# Substitutions in a minibinder against an Acidimicrobiales thioredoxin domain-containing protein

The target was a thioredoxin domain-containing protein from Acidimicrobiales, or possibly one domain of it.

Target sequence: MSTDTAATPEGDATTDSSDPSTVELHPLGGEPVSLGQQTRLFQLMAVVLDPYTEESSWILRTASRILAEFAEADCRTAWIITCGEADARTFLGPYAQEFLTFCDEDRSVVKALGLDEIPALVAVGTNGEVIESAEGWDPPAWREVTDEMARILAWNRPVFPKPGDPVPFPGTPAAG

Starting binder sequence: MEEERKELYEYFMKEYKKILEDYKKGKIDRLKFISEMYFLFDENREAVEDIEELKKEMKEALK

All structures and outcomes below were predicted by computation, and none was tested experimentally.

## Design 1: F33Y + F41R

F33Y + F41R was predicted to bind much more weakly than the parent sequence. Neither phenylalanine, both in binder helix 2, had steadily contacted the target. Tyr33 only grazed target Glu54, and Arg41 target Ser57 and Trp58. Meanwhile, binder Lys55 lost target Trp58, and binder Lys59 lost target Glu54 and Glu55, suggesting that helix 3 had been disturbed.

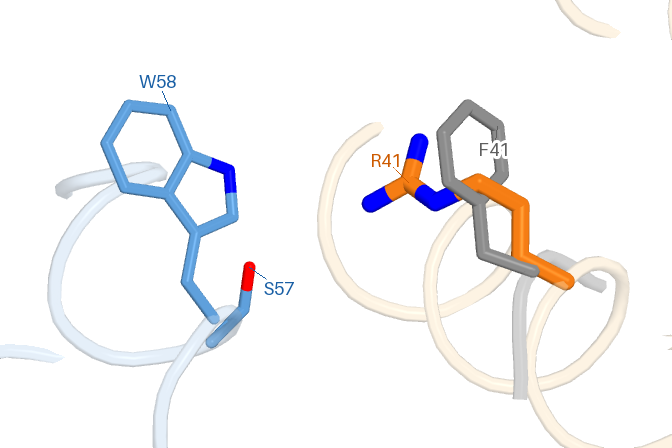
F41R near target Ser57 and Trp58, with the old side chain gray, the new one orange and target residues blue. Throughout, dashed lines are the polar contacts of just the one model drawn; only those that persist from model to model count as bonds in the text.

## Design 2: K32M

K32M was expected to reduce affinity sharply. Binder Lys32, in helix 2, had no steady target contact, yet the methionine variant could not be placed reliably. The contacts did not explain this.

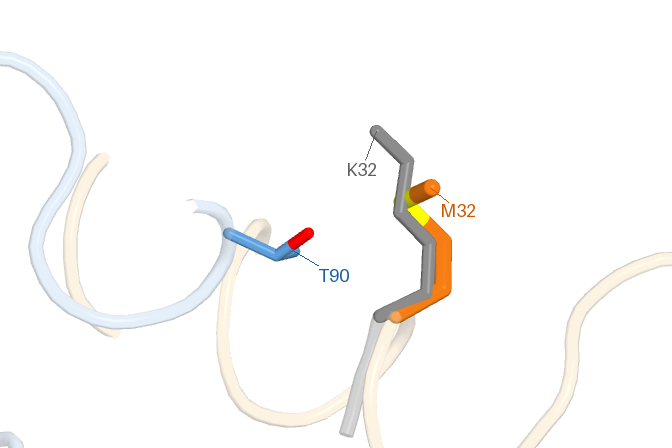
K32M overlaid on the parent pose, with target Thr90.

## Design 3: R30L + L31D + F39H + K59Q

Predicted binding was greatly reduced by R30L + L31D + F39H + K59Q, and no dependable complex emerged. Binder Leu31 had rested against target Pro51, Tyr52, Asp87 and Thr90, so aspartate there may have cost nonpolar contact and repelled Asp87. However, the other substitutions also altered interface residues, including binder Phe39, which had covered target Pro94 and Tyr95.

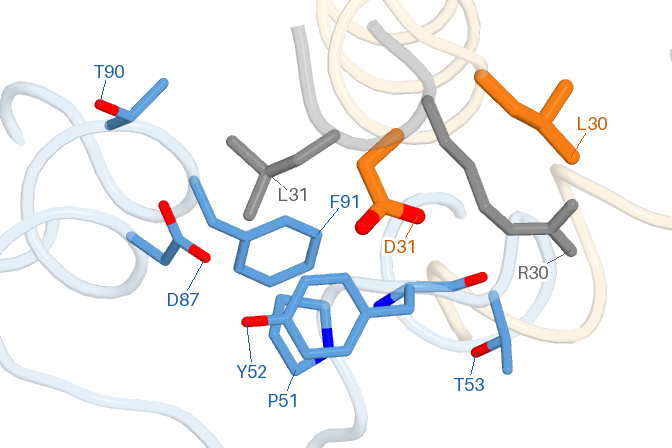
L31D and R30L overlaid on the parent pose, with target Pro51, Tyr52, Thr53, Asp87, Thr90 and Phe91.

## Design 4: S35R + Y38N + F39Y + K55H

S35R + Y38N + F39Y + K55H was computed to be unfavorable. Binder Arg35 kept the serine's hydrogen bond to the target Thr90 backbone, and binder His55 stayed against target Trp58. Binder Tyr38 had reached target Ser57, Leu60, Arg61 and Tyr95, whereas the shorter asparagine reached only Ser57. Binder Tyr39 lost target Pro94 and Tyr95. Poorer coverage of this largely nonpolar surface was a plausible cause.

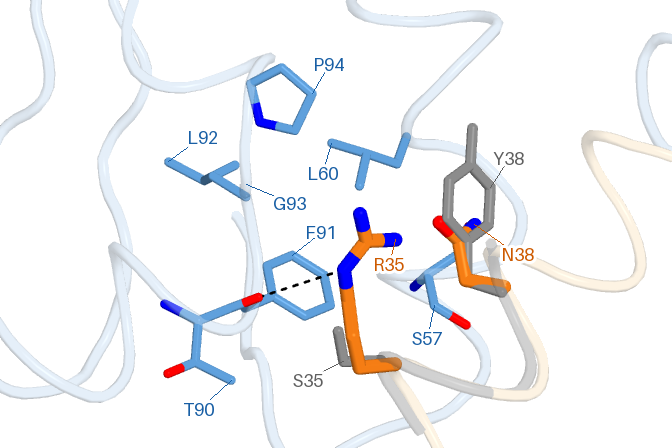
Y38N and S35R with target Ser57, Leu60 and Thr90 through Pro94.

## Design 5: E52V

E52V was predicted to weaken binding substantially. Binder Glu52, in helix 3, had brushed target Val167, and valine made no steady contact. So small a loss hardly explained the outcome, although β-branched valine also suits helices less well than glutamate.

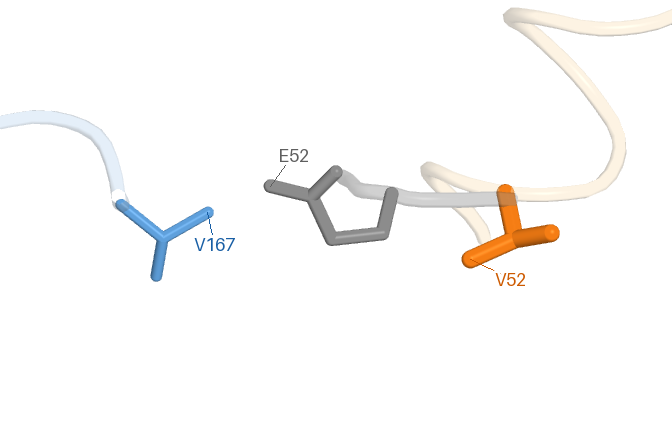
E52V with target Val167.

## Design 6: R30S

With R30S, predicted binding fell steeply and the binder's placement became uncertain. Binder Arg30, in helix 2, had hydrogen-bonded to the backbone of target Tyr52. Serine was probably too short to do the same.

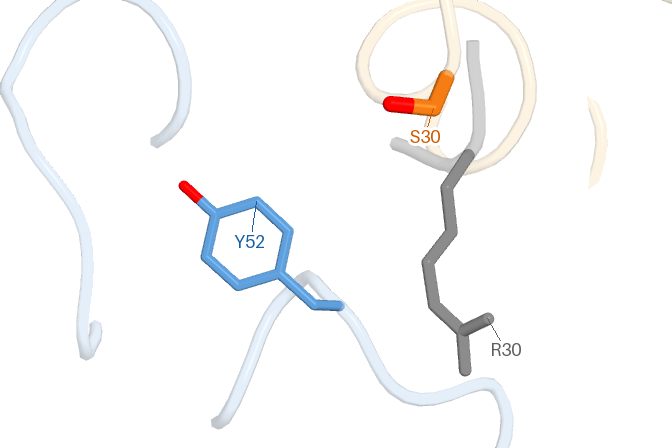
R30S overlaid on the parent pose, with target Tyr52.

## Design 7: F39K + D42E

F39K + D42E was expected to reduce affinity greatly and gave no reliable binding mode. Glutamate preserved the charge with which binder Asp42 had paired with target Arg61. Lysine at binder position 39, facing target Pro94 and Tyr95, therefore seemed the likelier problem, though it was not tested alone.

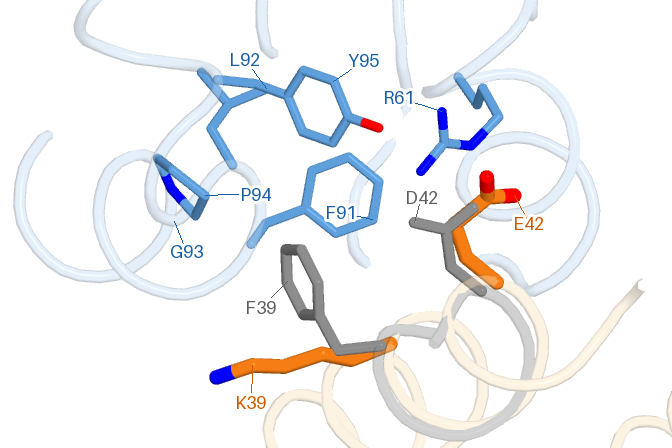
F39K and D42E overlaid on the parent pose, with target Arg61 and Phe91 through Tyr95.

## Design 8: R30K + F41M + D42S + K55H

R30K + F41M + D42S + K55H was computed to be highly unfavorable, leaving the binding mode unresolved. The replaced binder residues Arg30, Asp42 and Lys55 had engaged target Tyr52, Arg61 and Trp58, respectively. Lysine kept the charge at position 30 but lacked arginine's guanidinium group; its effect could not be separated from the others.

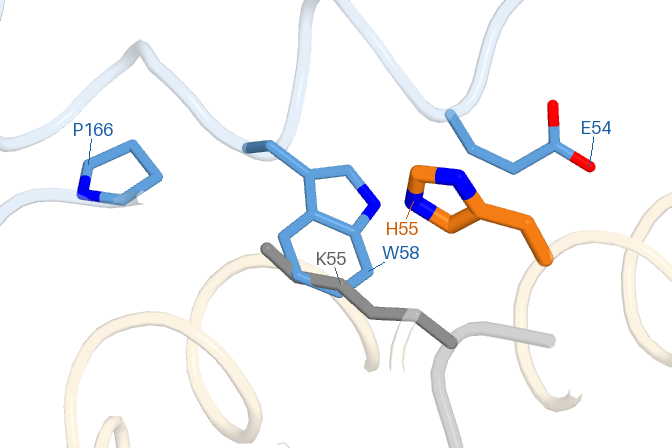
K55H with target Glu54, Trp58 and Pro166.

## Design 9: D42V + R45K

The D42V + R45K variant was predicted to bind far more weakly and could not be docked with confidence. Binder Asp42 and Arg45, both in helix 2, had faced target Arg61. Giving up the salt bridge while keeping a positive charge at position 45 may have left repulsion uncompensated.

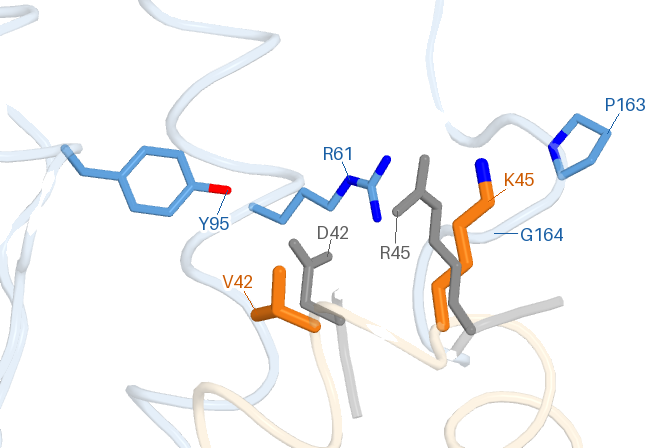
R45K and D42V with target Arg61, Tyr95, Pro163 and Gly164.

## Design 10: L31V + S35A + D42I + R45Q

L31V + S35A + D42I + R45Q was predicted to strengthen binding and became the parent sequence. Binder Val31 retained the leucine's partners and added target Phe91, while binder Ala35 gave up the hydrogen bond to target Thr90. Binder Ile42 lay against target Arg61 in place of the salt bridge, and neutral Gln45 removed the like charge beside it. Nonpolar contact and relieved repulsion may both have helped, but no substitution was isolated.

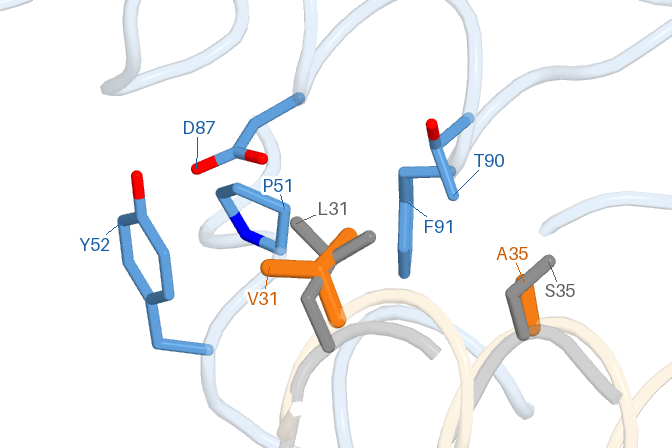
L31V and S35A with target Pro51, Tyr52, Asp87, Thr90 and Phe91.

## Design 11: M37S

Predicted binding improved with M37S, which was carried forward. Neither residue at this helix 2 position steadily touched the target, so the effect was presumably indirect. Binder Arg30 gained a salt bridge with target Glu54 as binder Lys59 lost one, and binder Phe39 extended onto target Leu92 and Gly93.

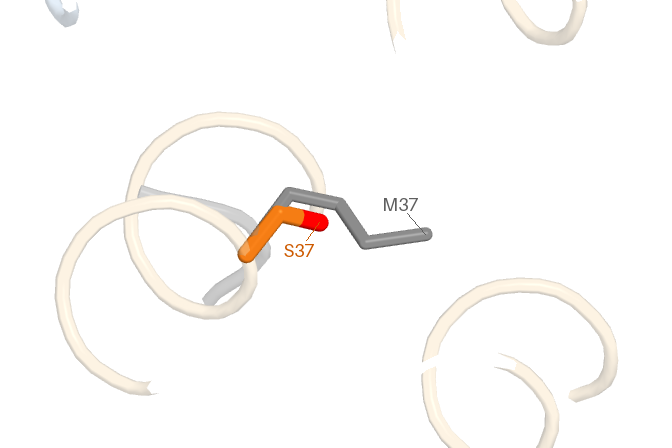
M37S, with no target residue close enough to be drawn.

## Design 12: F41R

F41R alone was expected to reduce affinity markedly. Binder Arg41 made only glancing contact with target Trp58. Binder Ile51 lost target Trp58 and Pro166, and the salt bridge between binder Arg30 and target Glu54 disappeared. As in design 1, helix 3 lost contacts, suggesting that Phe41 supported the arrangement of the binder's helices.

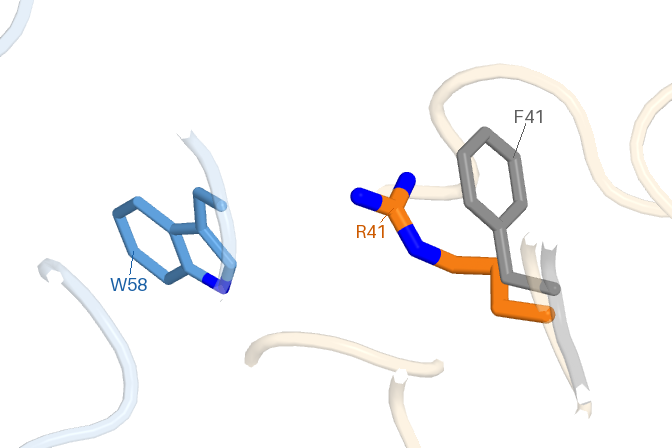
F41R with target Trp58.

## Design 13: I42W

I42W was computed to be unfavorable. Like isoleucine, tryptophan at binder position 42 leaned against target Arg61, so its extra bulk apparently bought nothing. The contacts did not show why it fared worse.

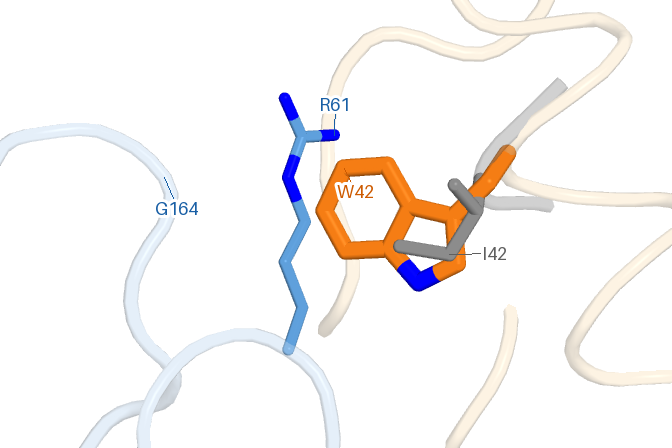
I42W with target Arg61 and Gly164.

## Design 14: R30Y + A35Y + F39L + K55L

R30Y + A35Y + F39L + K55L was predicted to weaken binding severely, and no trustworthy complex was obtained. Tyrosine could not reproduce the salt bridge from binder Arg30 to target Glu54, and may have been too bulky where binder Ala35 met target Phe91. Leucine also removed the binder ring that spanned target Leu92 through Tyr95. Any of these could have contributed.

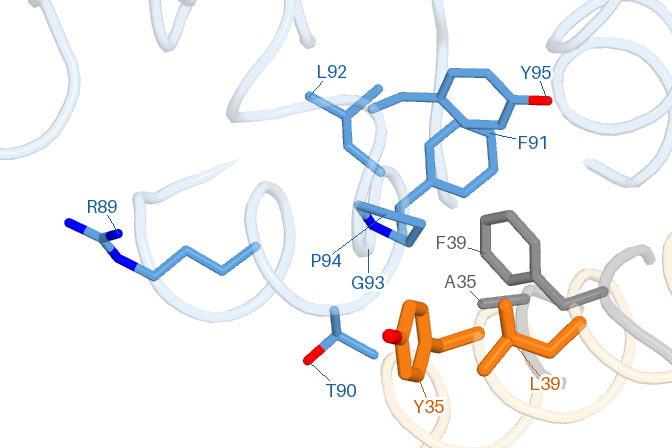
F39L and A35Y overlaid on the parent pose, with target Arg89 through Tyr95.

## Design 15: I34Q + F39I

Predicted binding dropped considerably with I34Q + F39I, and the binder adopted a different pose. Binder Ile34 had nestled among target Tyr52, Thr53, Glu54 and Phe91. Gln34 instead met target Arg76, and binder Ile39 had no steady partner. Altering two hydrophobic anchors together probably destabilized the original arrangement.

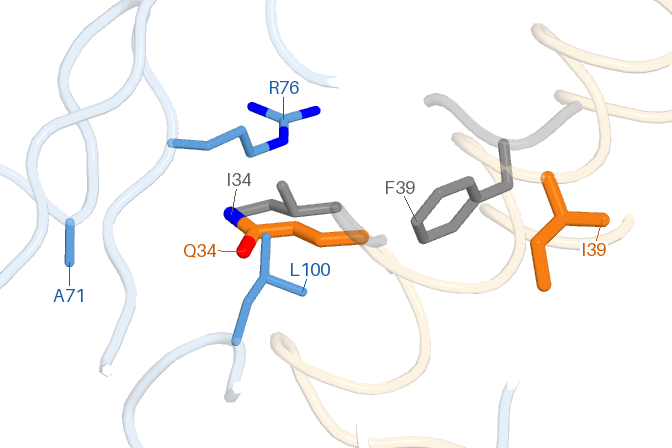
I34Q and F39I with the parent binder overlaid on the new pose, near target Ala71, Arg76 and Leu100.

## Design 16: F12Y + Y38M

F12Y + Y38M was expected to enhance affinity, and both substitutions entered the parent sequence. Binder position 12, in helix 1, made no steady target contact before or after. Binder Met38 kept only target Ser57, relinquishing Trp58, Leu60 and a hydrogen bond to the Arg61 backbone. However, binder Ile42 gained target Tyr95, and binder Gln45 settled against target Arg61. Flexible, nonpolar methionine may have let its neighbors fit better, though Tyr12 could also have contributed.

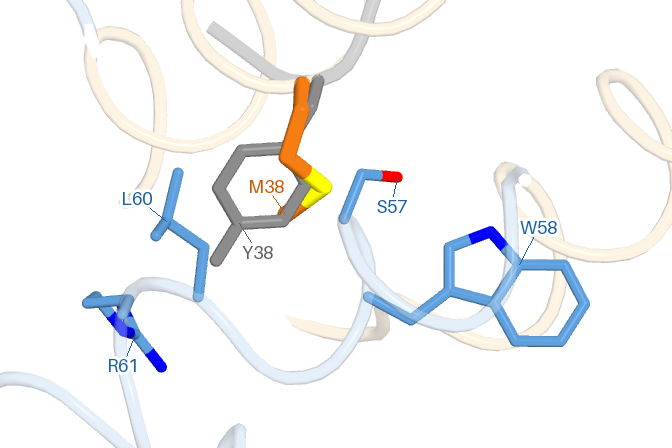
Y38M with target Ser57, Trp58, Leu60 and Arg61.

## Design 17: Q45E

Q45E left predicted binding essentially unchanged and was not retained. Binder Gln45 had both touched and hydrogen-bonded to target Arg61, whereas glutamate formed a salt bridge with it. The two interactions appeared roughly interchangeable.

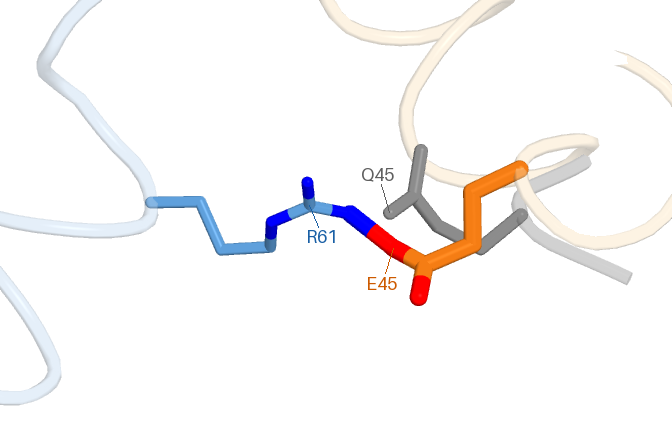
Q45E with target Arg61.

## Design 18: K55P + K59E

K55P + K59E was predicted to bind much more weakly. Both binder lysines had contacted target Trp58, and Lys59 had also met target Glu54 and formed a salt bridge with target Glu55. Neither replacement kept a steady contact. Proline likely distorted helix 3, and glutamate may have been repelled by the acidic pair.

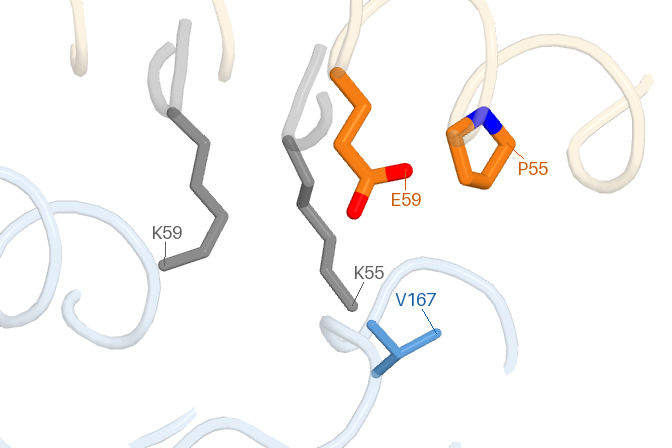
K59E and K55P with the parent binder overlaid on the new pose, near target Val167.

## Final sequence and target preferences

Design 16 was the best overall, carrying F12Y + L31V + S35A + M37S + Y38M + D42I + R45Q. It had a confidently modelled interface and was predicted to bind far more tightly than the starting binder.

Final binder sequence: MEEERKELYEYYMKEYKKILEDYKKGKIDRVKFIAESMFLFIENQEAVEDIEELKKEMKEALK

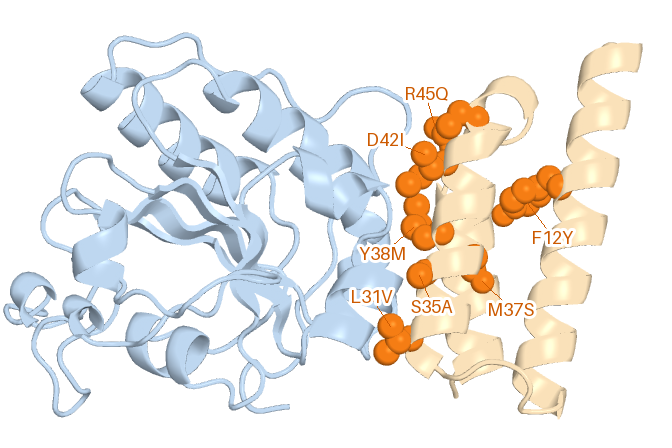
The final complex, with the target pale blue, the binder pale orange and side chains that differ from the start as orange spheres.

The predictions favored a largely nonpolar face on binder helix 2: aliphatic Val31 and Ile34 near target Tyr52 and Phe91, small Ala35, Met38 against target Ser57, and aromatic Phe39 across target Leu60 and Leu92 through Tyr95. Binder Arg30 supplied a long, basic side chain for target Tyr52 and Glu54. Target Arg61 was best matched by binder Ile42 with glutamine or glutamate at position 45. On binder helix 3, Ile51, Lys55 and Lys59 flanked target Trp58, with Lys59 complementing target Glu55.

The predictions disfavored the single binder substitutions R30S, K32M, F41R, I42W and E52V, while M37S helped without touching the target. Every design that replaced binder Phe39 or Lys55 also fared worse, although always alongside other substitutions.